The target was a bacterial DUF4440 domain-containing protein.

Target sequence: MPKGRIRRWYTALALALAGCAGAPTPDAPFEETLAAHIQAIQNRDLAALEATITADDELVLIFPGGQRTTTREEYLAFHREWFASDTWTMSFERVGVIEGRDFAVAMVRTLYEDVQDGVPVQSRSWLTLTFRNENGRWALFHDQNTRIP

Starting antibody Fv, with heavy (HC) and light (LC) chains each numbered sequentially: VH: EVQLQESGPSLVKPSQTLSLTCSVTGDSVTSEFWSWIRKFPGNKLEYMGYIHFYGSTLYHPSLKSRISITRDTSKNQYYLQLNSVTTEDTATYYCASYMGEVWGAGTTVTVSS VL: DIVLTQSPATLSVTPGDSVSLSCRASQSVERYLHWYQQKSHESPRLLIKYASTLESGIPSRFSGSGSGTDFTLSINSVETEDFGMYFCQQLYSVPRTFGGGTKLEIK

In silico complex, binder last:
């Protein structure tokens, strides 16, 4: 029979392991932040978009050809200019989510639609969005686009 | 490395259409954003617009009624078309990358009556 | 359109001098302001991004400062290859606009 000292030892070990600090629980479920991010793009709402991205200086956006922007300022500059056009729409189909405690990744299929000189334009892409838990807030810090031929 | 080179006529008559070509090497015209900028006599620069990797365009509002930016993936080229030109369209025309990191050498176009 | 006013129109200096070029916007552009150099018979060359970020490959004697409506390009110890035209560009509002330029010339 194990002695009471063995039970005390397991309790002390469990408390020691439970004492390892992790990031605080985010204020909103990841699905709410992802939805807010997507809606901001659909609505051309830069302020709403900004609320879902990292507060840090580094934010990576990769375009289909491999060119990238690497700062929060560049990310916002691109979206500010893109949102100035009102002829396009973008629809999103969530394909998958991998959610951990500190990071979350969403895979989204996009359909871009526009009209150029009276002619419809369509483009399809995979969009991989990587968020991290920034002190209780899910925040985008990596955005990658891959063209679907 | 990405290289850009403009080509087209150096002289265009008023009321005609100005057509310029930008040849891209080191990248694909469908992978990036590509811009047209012009510099007037007297050193005034004007950002004319760009073509998005999606294929959409964004134009300077004052040019919107007469400008067209297009591309041809089979030739790896993109194009500027400016309709109904006047002598005020006399300028050096540049193709450039989206944020101005890479520019072509420029081509001077005179619109003369 | 956002108007950018550059001053002075011409700046005459001796190599080794330190200079400041001004760009003033008609309304706030936050930090969305770039600086370009254009030498005679050359294409424009990006120097400074977003008011103060030095473009890769640009000498550290160039620096940018400011936000909102008032911006400065500084050149510490001008070199002979620095003479030419300097333009600011705002990317805050469509259409993107350029300043009228400052000519940096040898005294």
């Amino acid at each position: 029979m194990p002695k009471g000292r063995i039970r005390r030892w397991y309790t002390a070990l469990a408390l020691a392991l439970a004492g390892c600090a992790g990031a605080p629980t985010p204020d909103a479920p990841f699905e709410e932040t992802l939805a807010a991010h997507i809606q901001a793009i659909q609505n051309r709402d830069l302020a709403a978009l900004e609320a879902t991205i990292t507060a840090d200086d580094e934010l990576v956006l990769i375009f289909p050809g491999g060119q990238r922007t690497t700062t929060r300022e560049e990310y916002l500059a691109f979206h500010r200019e893109w949102f100035a056009s009102d002829t396009w729409t973008m629809s999103f189909e969530r394909v998958g989510v991998i959610e951990g405690r500190d990071f979350a990744v969403a895979m989204v299929r996009t359909l871009y639609e526009d009209v150029q000189d009276g002619v419809p334009v369509q483009s399809r892409s995979w969009l991989t969005l990587t968020f991290r838990n920034e002190n209780g807030r899910w925040a985008l810090f990596h955005d990658q686009n891959t063209r679907i031929p | 490395e990405v290289q850009l080179q403009e080509s087209g006529p150096s002289l265009v008559k008023p009321s005609q259409t100005l057509s310029l070509t930008c040849s891209v090497t080191g990248d694909s015209v469908t992978s990036e954003f590509w811009s047209w900028i012009r510099k007037f006599p007297g050193n005034k620069l004007e950002y004319m617009g760009y073509i998005h990797f999606y294929g959409s365009t964004l134009y300077h509002p004052s040019l919107k009624s007469r400008i067209s930016i297009t591309r041809d993936t089979s030739k790896n080229q993109y194009y500027l078309q400016l309709n109904s030109v006047t002598t005020e369209d006399t300028a050096t025309y540049y193709c450039a990358s989206y944020m101005g990191e890479v520019w072509g050498a420029g081509t001077t176009v005179t619109v003369s009556s | 359109d956002i108007v950018l006013t550059q001053s002075p129109a011409t700046l005459s200096v001796t190599p080794g001098d330190s200079v400041s070029l001004s760009c003033r916007a008609s309304q706030s552009v936050e930090r969305y302001l770039h600086w370009y150099q254009q030498k005679s018979h050359e294409s424009p060359r990006l120097l400074i991004k977003y008011a103060s970020t030095l473009e890769s490959g640009i000498p550290s004697r160039f620096s940018g400062s400011g936000s909102g409506t008032d911006f400065t390009l500084s050149i510490n110890s001008v070199e002979t290859e620095d003479f030419g035209m300097y333009f600011c560009q705002q990317l805050y509002s469509v259409p993107r606009t350029f300043g009228g330029g400052t000519k940096l010339e040898i005294k």

All structures and binding effects described here were computed estimates, and only experiments could confirm them.

## Variant 1: LC position 50

Taken on its own, changing LC tyrosine 50 to tryptophan appeared neutral for predicted binding. The tyrosine, in CDR-L2, had rested against Glu73, Glu74 and Ala77 of a target helix. Tryptophan kept the latter two but lost Glu73, so the larger ring found no additional partner. The starting sequence remained the working design.

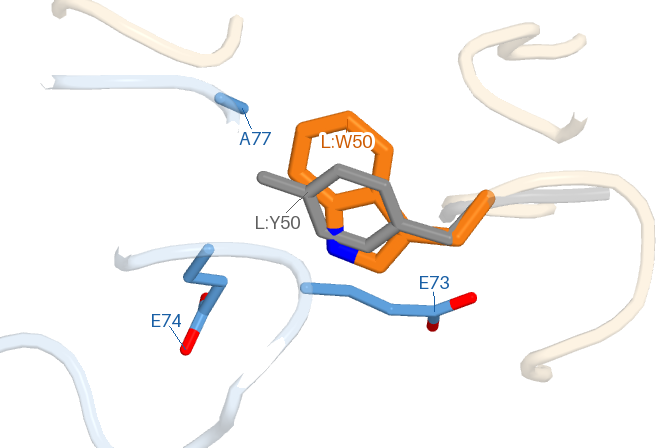
LC tyrosine 50 to tryptophan beside target Glu73, Glu74 and Ala77, with the old side chain gray, the new one orange and target residues blue. Each close-up shows one of several predicted models, with close polar atoms joined by dashes; the text counts only contacts that most of the models share.

## Variant 2: LC position 92

Our calculations indicated that changing LC tyrosine 92 to tryptophan disfavored complex formation. Both rings lay against target Arg80, and the CDR-L3 tryptophan added a backbone hydrogen bond to it. These contacts did not explain the decline, and tyrosine stayed.

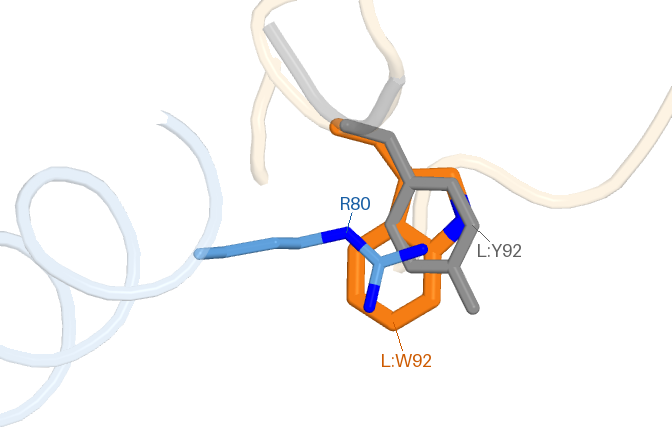
LC tyrosine 92 to tryptophan beside target Arg80.

## Variant 3: LC position 30

The thing to know about LC glutamate 30 to histidine was that it weakened the predicted interaction. The CDR-L1 glutamate had only grazed target Arg80, and histidine made no consistent contact. A negative charge can attract arginine without close packing, which may explain the cost of removing it. Glutamate was retained.

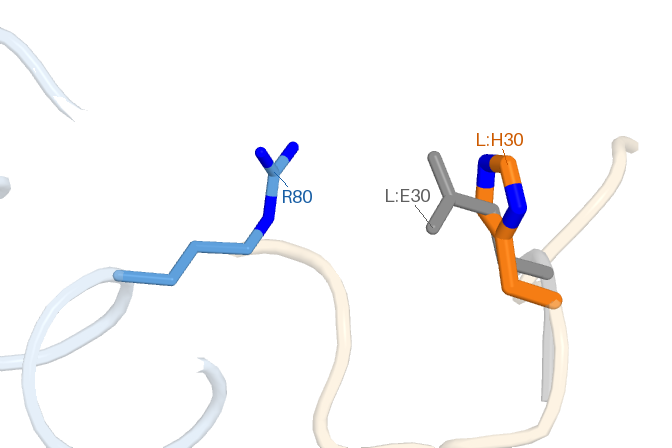
LC glutamate 30 to histidine near target Arg80.

## Variant 4: HC position 57

By itself, HC threonine 57 to leucine appeared to disfavor binding in the model. This CDR-H2 threonine had hydrogen-bonded to target Gln116 through both backbone and side chain. Leucine merely leaned on Gln116, while its backbone bonded to target Ser85. Despite gains elsewhere, the missing hydroxyl probably mattered beside a polar amide, and the substitution was dropped.

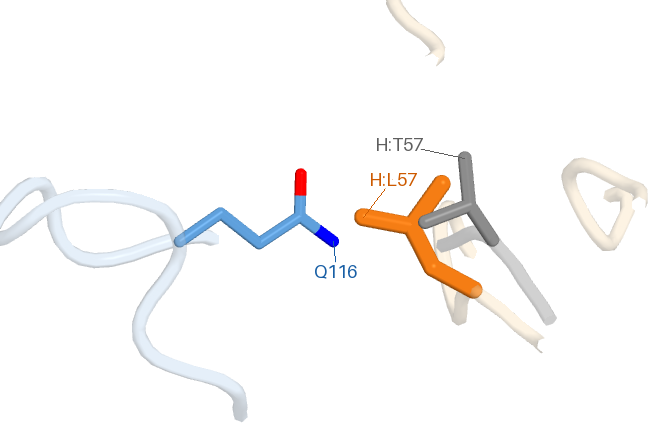
HC threonine 57 to leucine beside target Gln116.

## Variant 5: HC position 56

Calculations indicated that HC serine 56 to arginine worked against complex formation. The CDR-H2 serine had fitted against target Tyr112 and Asp114, hydrogen-bonding to both. Arginine formed a salt bridge with Asp114 and hydrogen bonds to target Ser85 and Thr87, but left Tyr112. HC Tyr50, HC Leu58 and LC Val94 also lost their packing against target Glu81. The long side chain may have disturbed more than its charge repaid, and serine was kept.

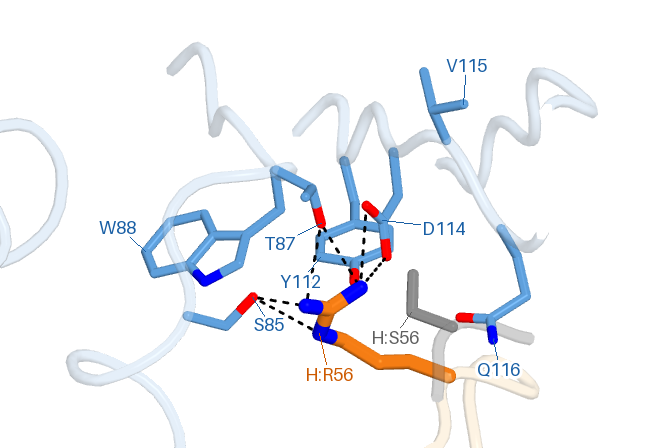
HC serine 56 to arginine among target Ser85, Thr87, Tyr112 and Asp114.

## Variant 6: HC position 54

The main point about HC tyrosine 54 to glycine was that it weakened the modelled interaction. The CDR-H2 ring had nestled against Met90, Tyr112 and Ser123 on the target's strands, whereas glycine only brushed target residues 121 to 123. Removing the side chain probably left that surface uncovered and loosened the loop. The working design was unchanged.

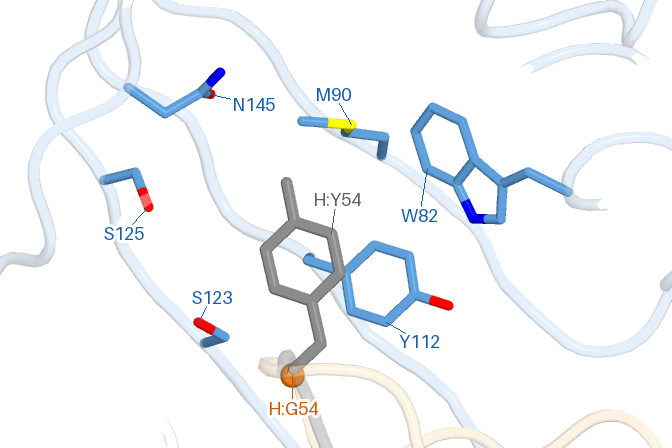
HC tyrosine 54 to glycine near target Met90, Tyr112 and Ser123.

## Variant 7: HC position 32

Taken alone, HC glutamate 32 to tyrosine appeared to favor predicted binding. The CDR-H1 glutamate had contacted only target Gln67, and tyrosine reached target Phe63 as well. Next door, HC Ser31 gained a backbone-to-backbone hydrogen bond with target Gly65. An aromatic ring plausibly suited the nonpolar face of Phe63 better than a carboxylate did. This variant became the working design.

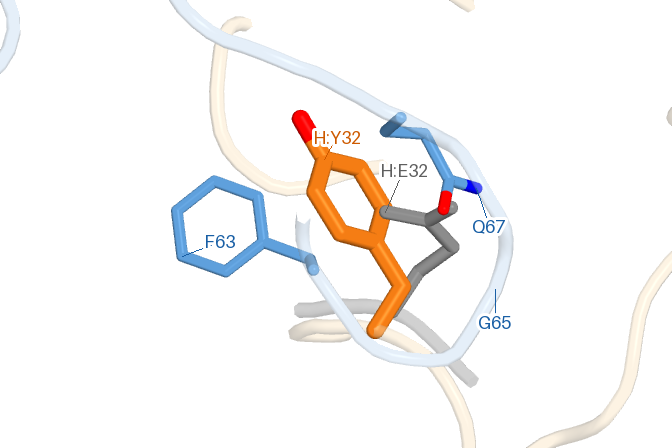
HC glutamate 32 to tyrosine beside target Phe63, Gly65 and Gln67.

## Variant 8: HC position 53

Our calculations indicated that HC phenylalanine 53 to methionine made complex formation less favorable. The CDR-H2 ring had touched target Phe63, Pro64 and Asn145. Methionine missed Asn145, and neighboring HC Tyr54 lost its hydrogen bond to that residue and its contact with target Trp82. A rigid ring may have braced this part of the loop, and phenylalanine stayed.

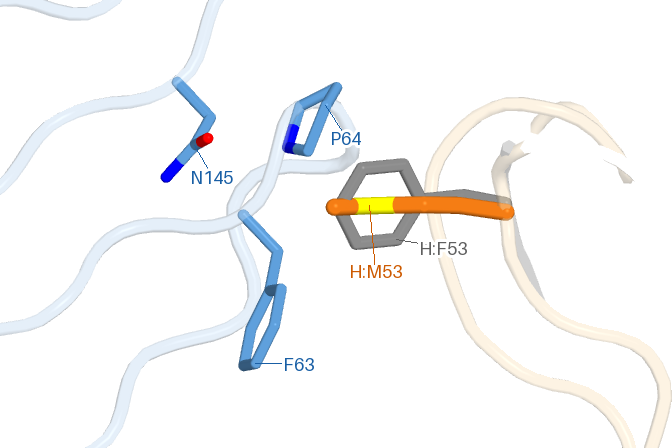
HC phenylalanine 53 to methionine beside target Phe63, Pro64 and Asn145.

## Variant 9: HC position 33

The notable thing about HC phenylalanine 33 to methionine was that it strengthened the predicted interaction. Both side chains, in CDR-H1, met target Phe63 and Phe78, so direct contacts did not explain the gain. Flexible methionine may have let adjacent CDR-H2 settle differently: HC His52 now reached Phe78, and HC Tyr54 hydrogen-bonded to target Ser125. The substitution joined HC Tyr32 in the working design.

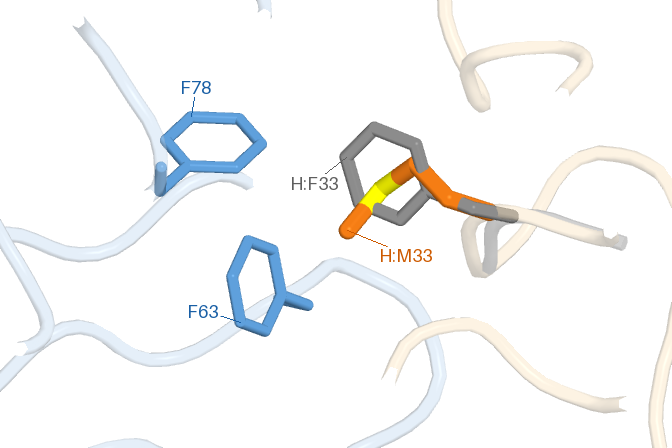
HC phenylalanine 33 to methionine beside target Phe63 and Phe78.

## Variant 10: HC position 54

On its own, HC tyrosine 54 to tryptophan appeared to disfavor modelled binding. By now the tyrosine lay against target Trp82, Met90 and Tyr112 and hydrogen-bonded to target Ser125 and Asn145. Tryptophan covered more residues but made neither bond. Together with the glycine result, this suggested that the site rewarded a ring with a polar tip, so tyrosine remained.

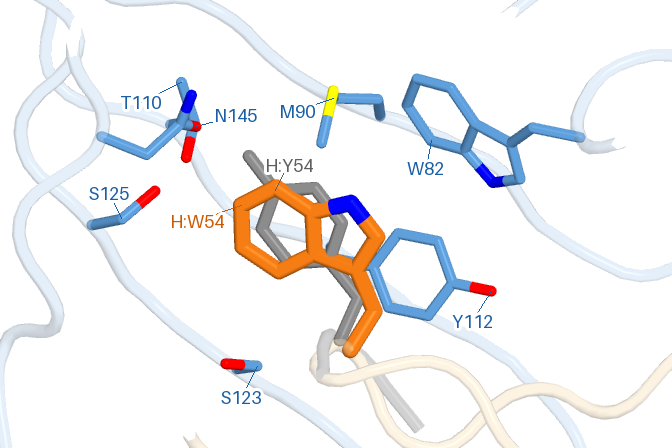
HC tyrosine 54 to tryptophan among target Trp82, Met90, Tyr112, Ser125 and Asn145.

## Variant 11: HC positions 31 and 52

Calculations indicated that HC serine 31 to methionine, combined with HC histidine 52 to phenylalanine, was about neutral toward complex formation. Methionine preserved serine's contact with target Pro64 and backbone bond to Gly65, and added packing against Gly65 and Arg147. Phenylalanine added target Glu81 to histidine's partners, Phe78 and Trp82. Lost hydrogen bonds from HC Tyr54 to target Ser125 and HC Thr57 to target Gln116 may have offset these gains. Neither substitution was adopted.

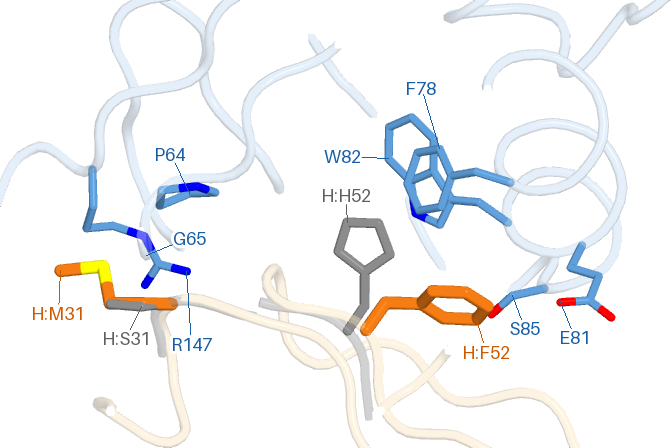
HC serine 31 to methionine and HC histidine 52 to phenylalanine near target Pro64, Gly65, Phe78, Glu81, Trp82 and Arg147.

## Variant 12: HC position 52 and LC position 32

The thing to know about pairing HC histidine 52 to lysine with LC tyrosine 32 to phenylalanine was that it greatly weakened the predicted interaction. Lysine gave up histidine's packing against target Phe78 and Trp82 and made only glancing contacts. The CDR-L1 phenylalanine kept tyrosine's partners, target Glu73 and Ala77. A charge replacing a ring among aromatic residues seemed the likelier cause, but neither substitution was tested alone. Both were discarded.

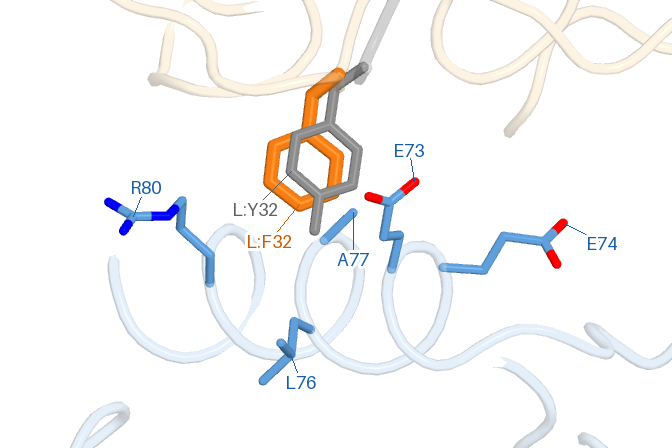
LC tyrosine 32 to phenylalanine beside target Glu73 and Ala77.

## Variant 13: HC position 32

Taken on its own, HC tyrosine 32 to leucine appeared to disfavor predicted binding strongly. Leucine still touched target Gln67 but no longer met Phe63, and HC Asp27 lost its hydrogen bond to Gln67. Hydrophobicity alone was apparently insufficient, and the reach and flat face of a ring seemed to matter. The working design kept tyrosine.

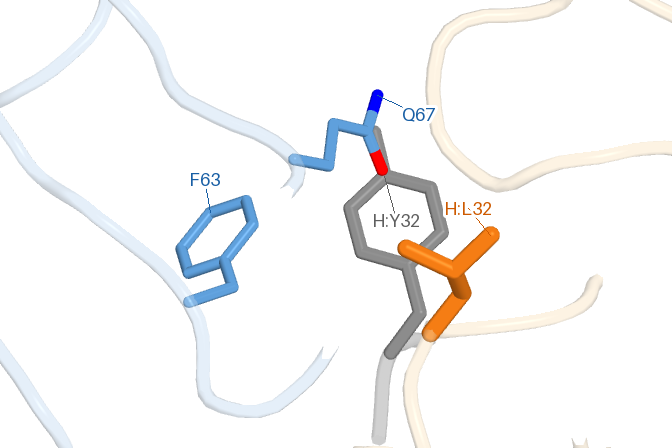
HC tyrosine 32 to leucine near target Phe63 and Gln67.

## Variant 14: HC position 32 and LC position 91

Our calculations indicated that HC tyrosine 32 to phenylalanine, together with LC leucine 91 to methionine, favored complex formation. Phenylalanine held both target Phe63 and Gln67, suggesting that the hydroxyl was dispensable. In CDR-L3, leucine had made no lasting contact and methionine only skimmed target Glu81, while HC Tyr98 lost its hydrogen bond to Glu81. The contacts did not explain the improvement, and neither substitution could be credited separately. Both entered the working design.

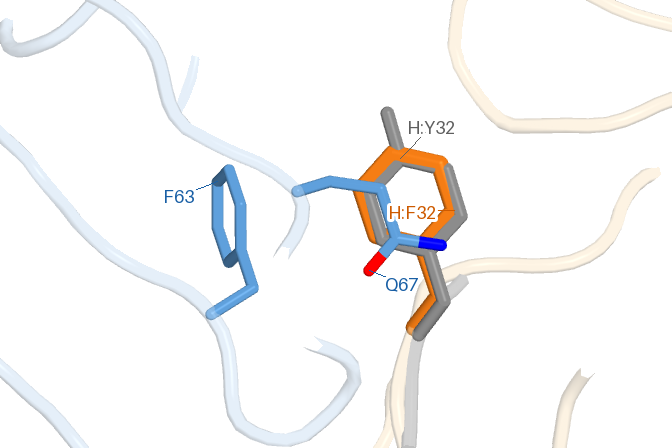
HC tyrosine 32 to phenylalanine beside target Phe63 and Gln67.

## The final design and the target's preferences

This last variant was the best overall, carrying HC Phe32, HC Met33 and LC Met91. Its interface was modelled with confidence, and its predicted binding was far better than that of the starting design.

Final sequence: VH: EVQLQESGPSLVKPSQTLSLTCSVTGDSVTSFMWSWIRKFPGNKLEYMGYIHFYGSTLYHPSLKSRISITRDTSKNQYYLQLNSVTTEDTATYYCASYMGEVWGAGTTVTVSS VL: DIVLTQSPATLSVTPGDSVSLSCRASQSVERYLHWYQQKSHESPRLLIKYASTLESGIPSRFSGSGSGTDFTLSINSVETEDFGMYFCQQMYSVPRTFGGGTKLEIK

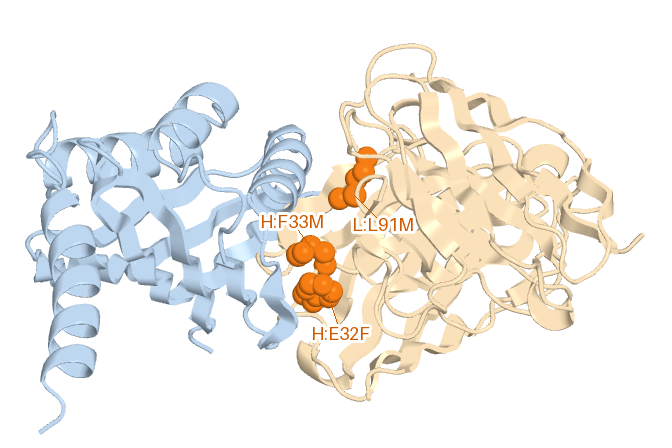
The final complex, with the target pale blue, the binder pale orange and side chains that differ from the start shown as orange spheres.

The predictions favored nonpolar cover for target Phe63 and Phe78, supplied by an aromatic ring at HC 32, methionine at HC 33 and phenylalanine at HC 53, with a ring at HC 52 beside Phe78 and Trp82. They favored tyrosine at HC 54, where it both packed and hydrogen-bonded, and small hydroxyl-bearing residues at HC 56 and 57, facing target Tyr112 and Gln116. Along the target helix, the design retained rings at LC 32, 50 and 92, glutamate at LC 30, and untested salt bridges from LC Arg31 to Glu73 and LC Arg96 to Glu81.

The predictions argued against removing the rings at HC 32, 53 or 54, trading polar HC 56 or 57 for arginine or leucine respectively, and probably placing lysine at HC 52. Tryptophan brought no predicted benefit wherever it was tried, so fit appeared to count for more than size.